Shaping a minibinder against a flavobacterial FMN-binding domain

The binder covers a surface made of a short strand, an acidic loop, a helical stretch bearing basic side chains and a tryptophan, and a neighbouring loop. This surface belongs to the target, an FMN-binding domain-containing protein from unclassified Flavobacteriales, and the 91-residue minibinder meets it mainly through four strands. All structures and binding effects described here are computed, not measured.

Target sequence: MDKTLADLWQGKTITKKPINLSIENKKKLSFPLKNETFYQLIINTKTSAYLVLSKGKGKMNFFDYMIVYNLDLSILKVKLLVYREEYGGEIGSDRWLKQFTGKSNPNQMKFGNDIQNISGATISAQSINEDIIKVTKQLIELKEKGII

Starting binder sequence: DLKKARKKAKKFIKKNKDLFSYTKIVEIDGDAVVYMTAKDEKTGEPEGGFIFALNKKGKLVEYNSLDYPDDSPEYKKFKKSLKLFKKLVNQ

Each step makes replacements in the working design, the best binder so far. Residues belong to the binder unless identified as the target's.

Problem: What does the loop replacement D67→N do to the starting binder?

Solution: It is expected to help and is kept. D67 only grazes target L81, V82 and Y83, whereas N67 rests against target V82 and hydrogen-bonds to the backbone of target Y83. A neutral amide, able to donate a hydrogen bond, probably suits this spot better than a carboxylate.

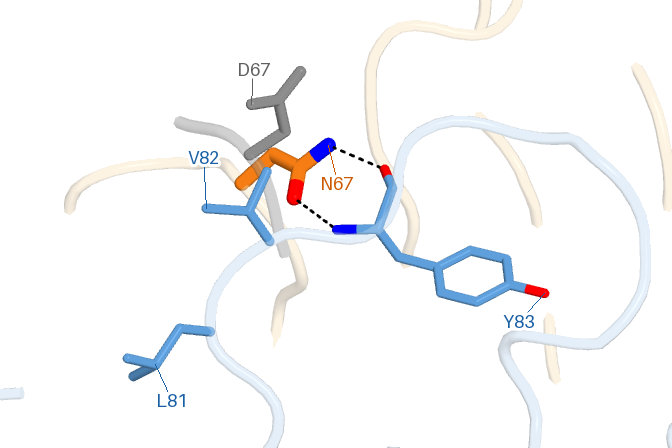
D67→N is shown near target L81, V82 and Y83, with the old side chain gray, the new one orange and target residues blue. These views use one predicted model apiece and draw its polar contacts as dashes; only those that persist from model to model count as bonds in the text.

Problem: How does I28→S, in strand 1, fare?

Solution: It underperforms badly in silico and is dropped. I28 nestles against target R95, W96 and I118, while the serine variant has no reliable predicted placement. A small polar side chain presumably cannot cover this largely hydrophobic patch.

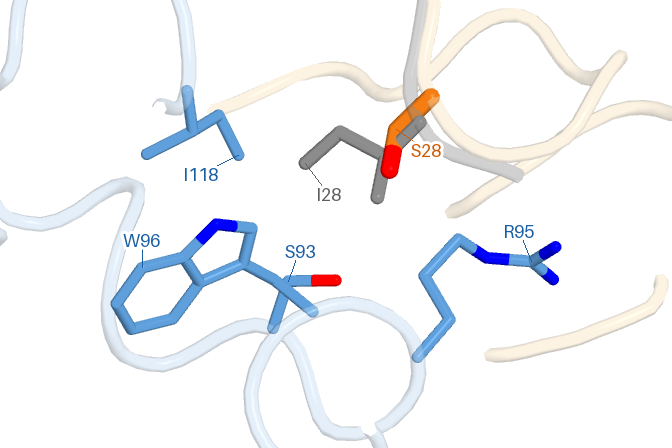
I28→S is shown beside target S93, R95, W96 and I118.

Problem: What follows from D31→Q in strand 2?

Solution: This replacement is expected to hurt greatly, so D31 stays. The aspartate forms a salt bridge with target R95, and with glutamine the modelled complex becomes uncertain. Loss of the charge pair is a likely cause.

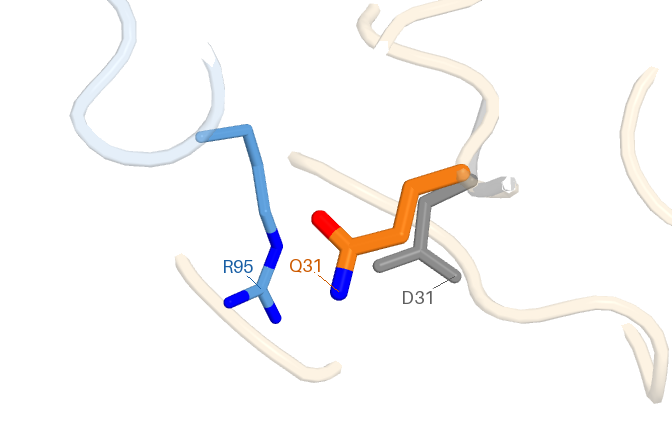
D31→Q is overlaid on the earlier pose beside target R95.

Problem: How does K24→E/D70→N compare with the working design?

Solution: The pair underperforms in silico and is discarded. In strand 1, K24 makes a salt bridge with target E90 and a hydrogen bond to the backbone of target S119; E24 merely brushes that glutamate. Loop residue 70 loosens against target K3, and V26 leaves target I118, though D29 gains contact with target R95. Repulsion between the glutamates is plausible, but neither replacement is tested alone.

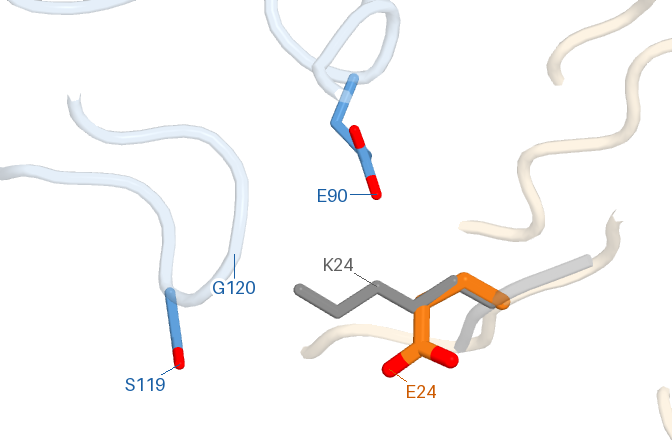
K24→E appears with target E90, S119 and G120.

Problem: What is the effect of K24→H/L66→F?

Solution: It outperforms the working design in silico, and both replacements carry forward. H24 trades the lysine's contacts for a hydrogen bond to target E90. In strand 4, L66 at this stage lies against target L80, while F66 also reaches target Y83 and G89. N64 loses a hydrogen bond to target K79. The broader ring may offset the lost polar contacts, although its share cannot be separated.

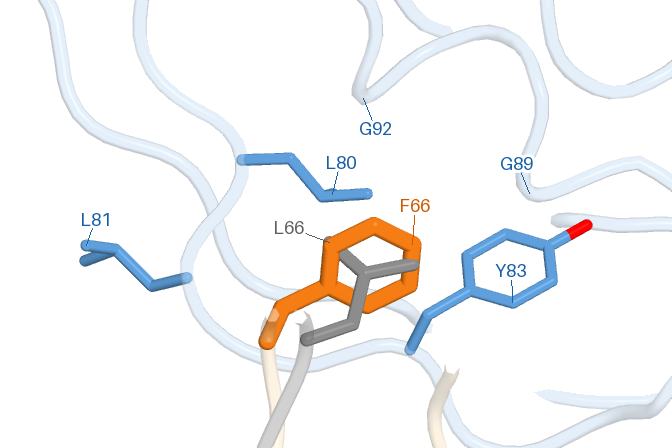
L66→F is shown among target L80, Y83 and G89.

Problem: Where does H24→K/D31→L/S81→T lead?

Solution: Together these are expected to hurt severely, and none is retained. H24 bonds to target E90, D31 pairs with target R95, and S81 in helix 2 has no lasting target contact; the variant cannot be placed reliably. Since earlier designs accommodate K24, suspicion falls on losing D31, as in step 3.

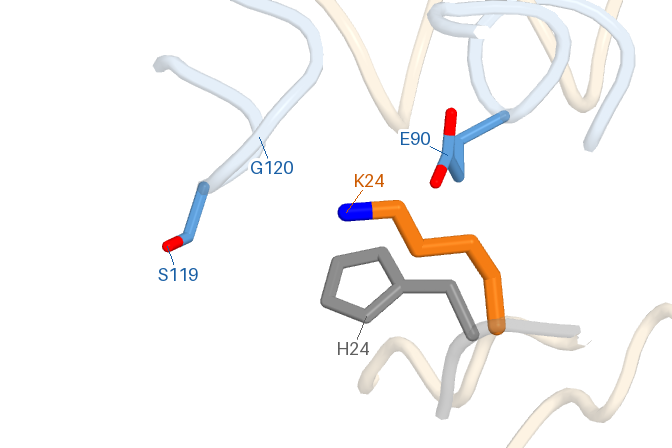
H24→K is overlaid on the earlier pose near target E90, S119 and G120.

Problem: What comes of A53→G/N64→A, in strands 3 and 4?

Solution: The variant underperforms by a wide margin in silico and is set aside. A53 only skims target R95, and N64 skims target K79, G92 and D94, so these contacts do not explain why no convincing complex emerges. Glycine might destabilize the strand.

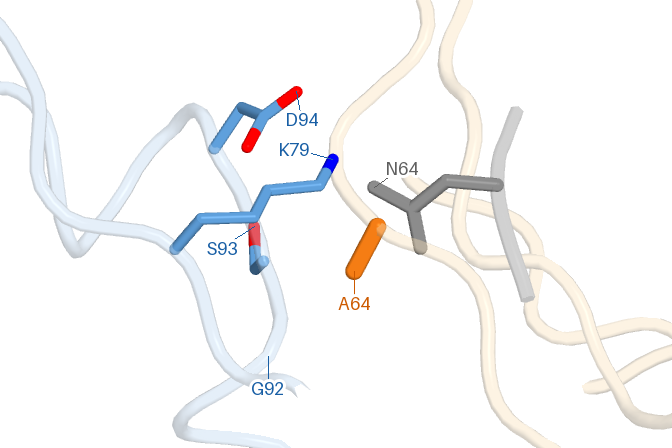
N64→A is overlaid on the earlier pose near target K79, G92 and D94.

Problem: How does the binder respond to Y22→M/G48→S/E62→N?

Solution: This step is expected to hurt a great deal and is rejected. Y22 in strand 1 leans on target E86 and Y87, and G48 in strand 3 grazes target Y83. E62 in strand 4 forms a salt bridge with target R95 and hydrogen-bonds to the backbone of target D94 and R95, despite that aspartate's like charge. The variant's placement is unresolved, perhaps because the ring or this polar network is lost.

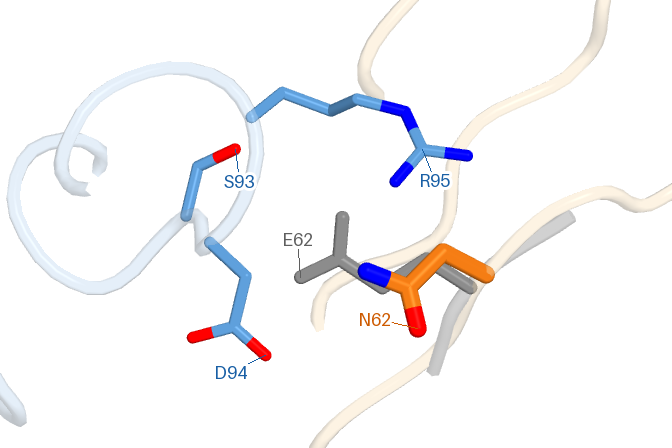
E62→N is overlaid on the earlier pose beside target S93, D94 and R95.

Problem: What happens with Y22→H/I28→E, both in strand 1?

Solution: In silico it underperforms heavily, leaving the working design unchanged. Y22 covers target E86 and Y87, and I28 covers target R95, W96 and I118; no dependable arrangement is found for their replacements. Burying a carboxylate at 28 is probably costly even near an arginine, though H22 may contribute.

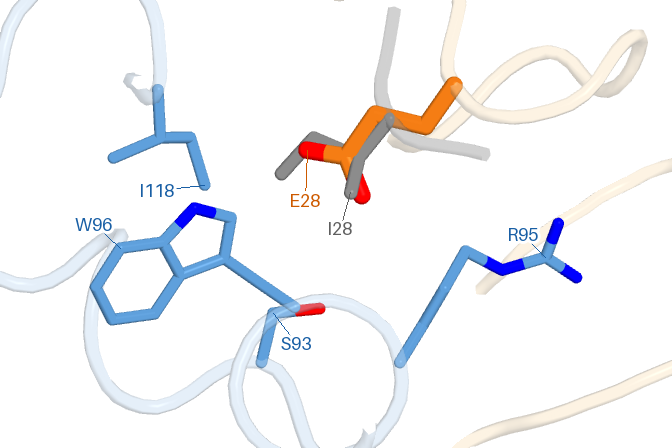
I28→E appears with target S93, R95, W96 and I118.

Problem: What does V26→P/E62→Q/F66→V do?

Solution: It is expected to hurt sharply and is not adopted. The step alters the contact of V26 with target I118, the E62 network at target D94 and R95, and the ring lying over target L80, Y83 and G89. Proline may also distort strand 1. Without a trustworthy model of the new complex, the causes remain entangled.

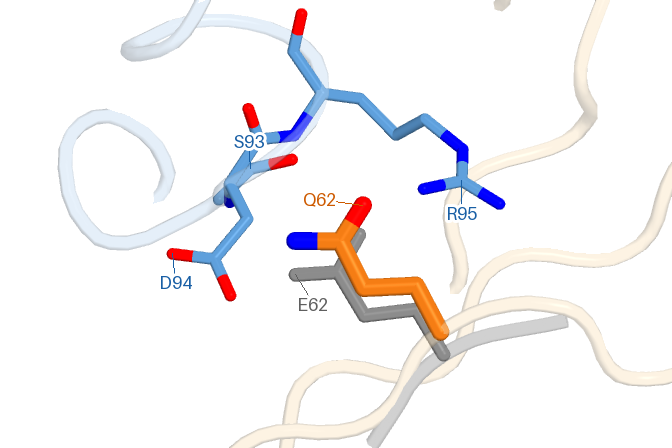
E62→Q is overlaid on the earlier pose near target S93, D94 and R95.

Problem: How does I28→M/P46→Q turn out?

Solution: It underperforms in silico and is dropped. M28 still meets target W96 and I118 but exchanges target R95 for S93. In strand 3, Q46 hardly reaches target E86, on which P46 rests, and F66 loses target G89. Flexible side chains may fit these sites less snugly.

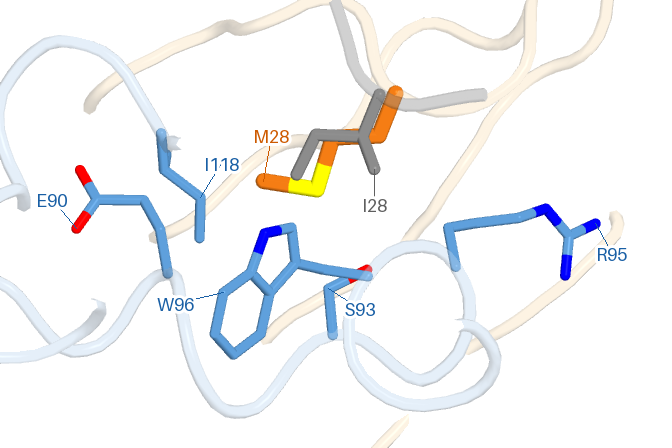
I28→M is shown with target S93, R95, W96 and I118.

Problem: What is predicted for Y22→F/I28→K/P46→E?

Solution: The combination is expected to hurt greatly and goes no further. Y22 and P46 both touch target E86, and I28 touches target R95, W96 and I118, whereas the variant's position is uncertain. K28 near target R95 and E46 near target E86 could each bring like charges together; the effect of F22 is unknown.

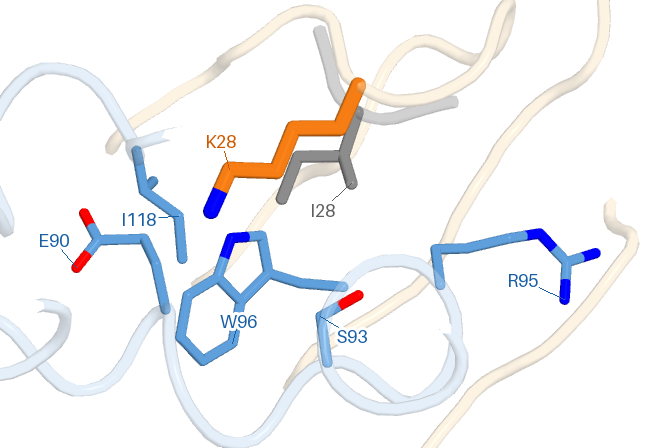
I28→K is overlaid on the earlier pose beside target R95, W96 and I118.

Problem: What effect does I13→L have in helix 1?

Solution: It performs about the same in silico, and I13 stays. Neither residue contacts the target steadily, which fits a neutral result for such similar side chains.

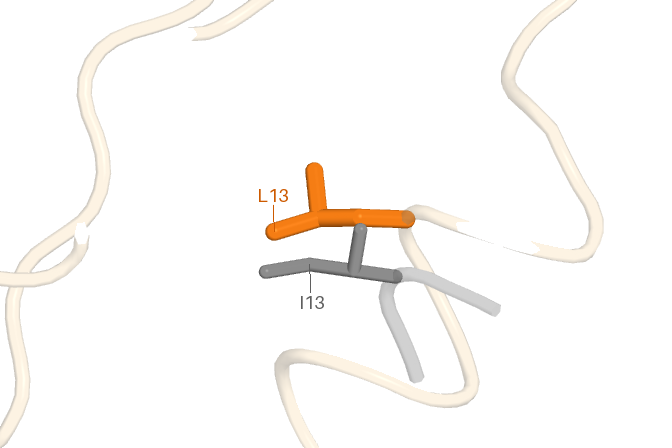
I13→L is shown with no target residue close enough to draw.

Problem: How does H24→R/K39→Q/Y63→E fare?

Solution: It outperforms in silico and becomes the working design. Where H24 hydrogen-bonds to target E90, R24 forms a salt bridge and also bonds to the backbone of target S119. Positions 39 and 63, in strands 2 and 4, lack steady target contacts before and after. Elsewhere, D31 settles against target R95, G48 makes a backbone-to-backbone hydrogen bond with target E85, and E62 bonds to target S93. E62 gives up its salt bridge, V26 leaves target I118, and N67 leaves target V82. Restored positive charge at 24 is a reasonable explanation, but this step does not isolate it.

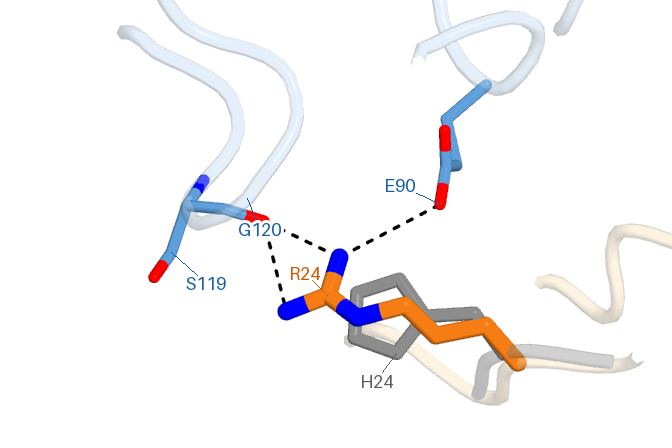
H24→R appears beside target E90, S119 and G120.

Problem: What results from I28→R/E47→Q?

Solution: The pair is expected to hurt severely and is discarded. R28 keeps target W96 and bonds to the backbone of target N117, but loses target R95 and I118. In strand 3, the faint contact of residue 47 with target Y83, R84 and E85 fades. P46 gains target E85 and E62 regains its salt bridge, yet D29 loses target K98 and Y35 loses its bond to the backbone of target E86. A long cation near target R95 may unsettle the interface.

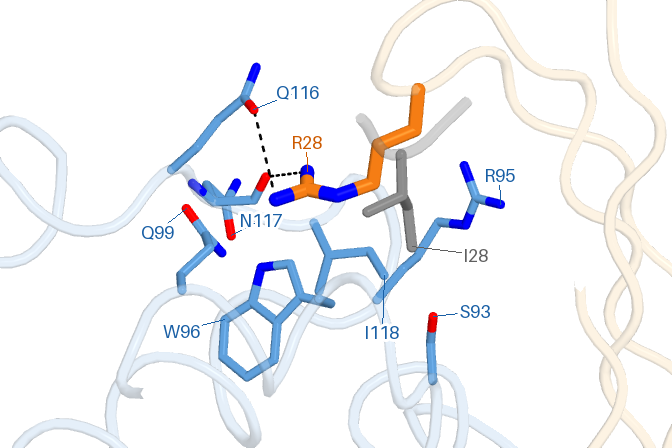
I28→R is shown among target R95, W96, N117 and I118.

Problem: How does I28→A/T37→K/G48→Y compare?

Solution: It underperforms in silico, so the working design stands. A28 retains target R95 and W96 but not I118. K37 in strand 2 keeps the threonine's contact with target E86 and adds a bond to the backbone of target Y83, while Y48 loses the glycine's bond to target E85. V26 now meets target E90 and I118, and R24 shifts from the backbone of target S119 to its side chain. The losses at 28 and 48 may outweigh the gains.

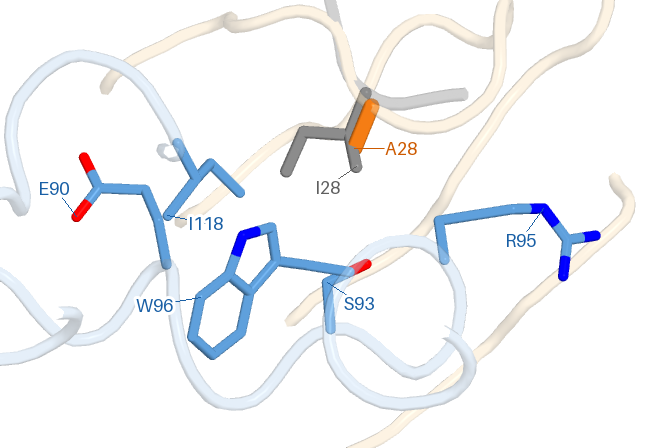
I28→A appears with target S93, R95, W96 and I118.

The best design comes from step 14 and carries K24→R/K39→Q/Y63→E/L66→F/D67→N relative to the start. It far outperforms the starting binder in silico, and its interface is predicted with confidence.

Final binder sequence: DLKKARKKAKKFIKKNKDLFSYTRIVEIDGDAVVYMTAQDEKTGEPEGGFIFALNKKGKLVEENSFNYPDDSPEYKKFKKSLKLFKKLVNQ

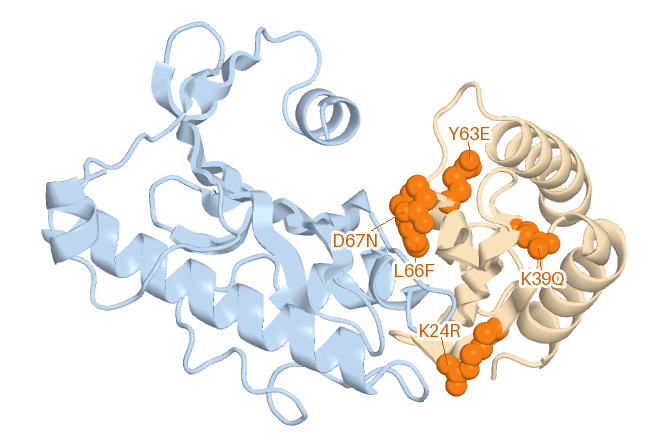
The whole final complex shows the target in pale blue and the binder in pale orange, with side chains that differ from the start as orange spheres.

The predictions favor a hydrophobic contact surrounded by matched charges: I28 on target R95, W96 and I118, D31 facing target R95, D29 facing target K98, and a hydrogen-bond donor at 24, arginine in the best design, facing target E90. They also favor a neutral amide at 67 for the backbone of target Y83. Less directly supported are an aromatic ring at 66, the fit of Y22, Y35 and P46 around target E86, glycine at 48, and the hydrogen bonds of E62 and N64.

The clearest things to avoid, according to the predictions, are polar or charged residues at 28 and removal of the carboxylate at 31. Even methionine and alanine at 28 appear only in combinations that underperform, as do an acid at 24, proline at 26 and glycine at 53.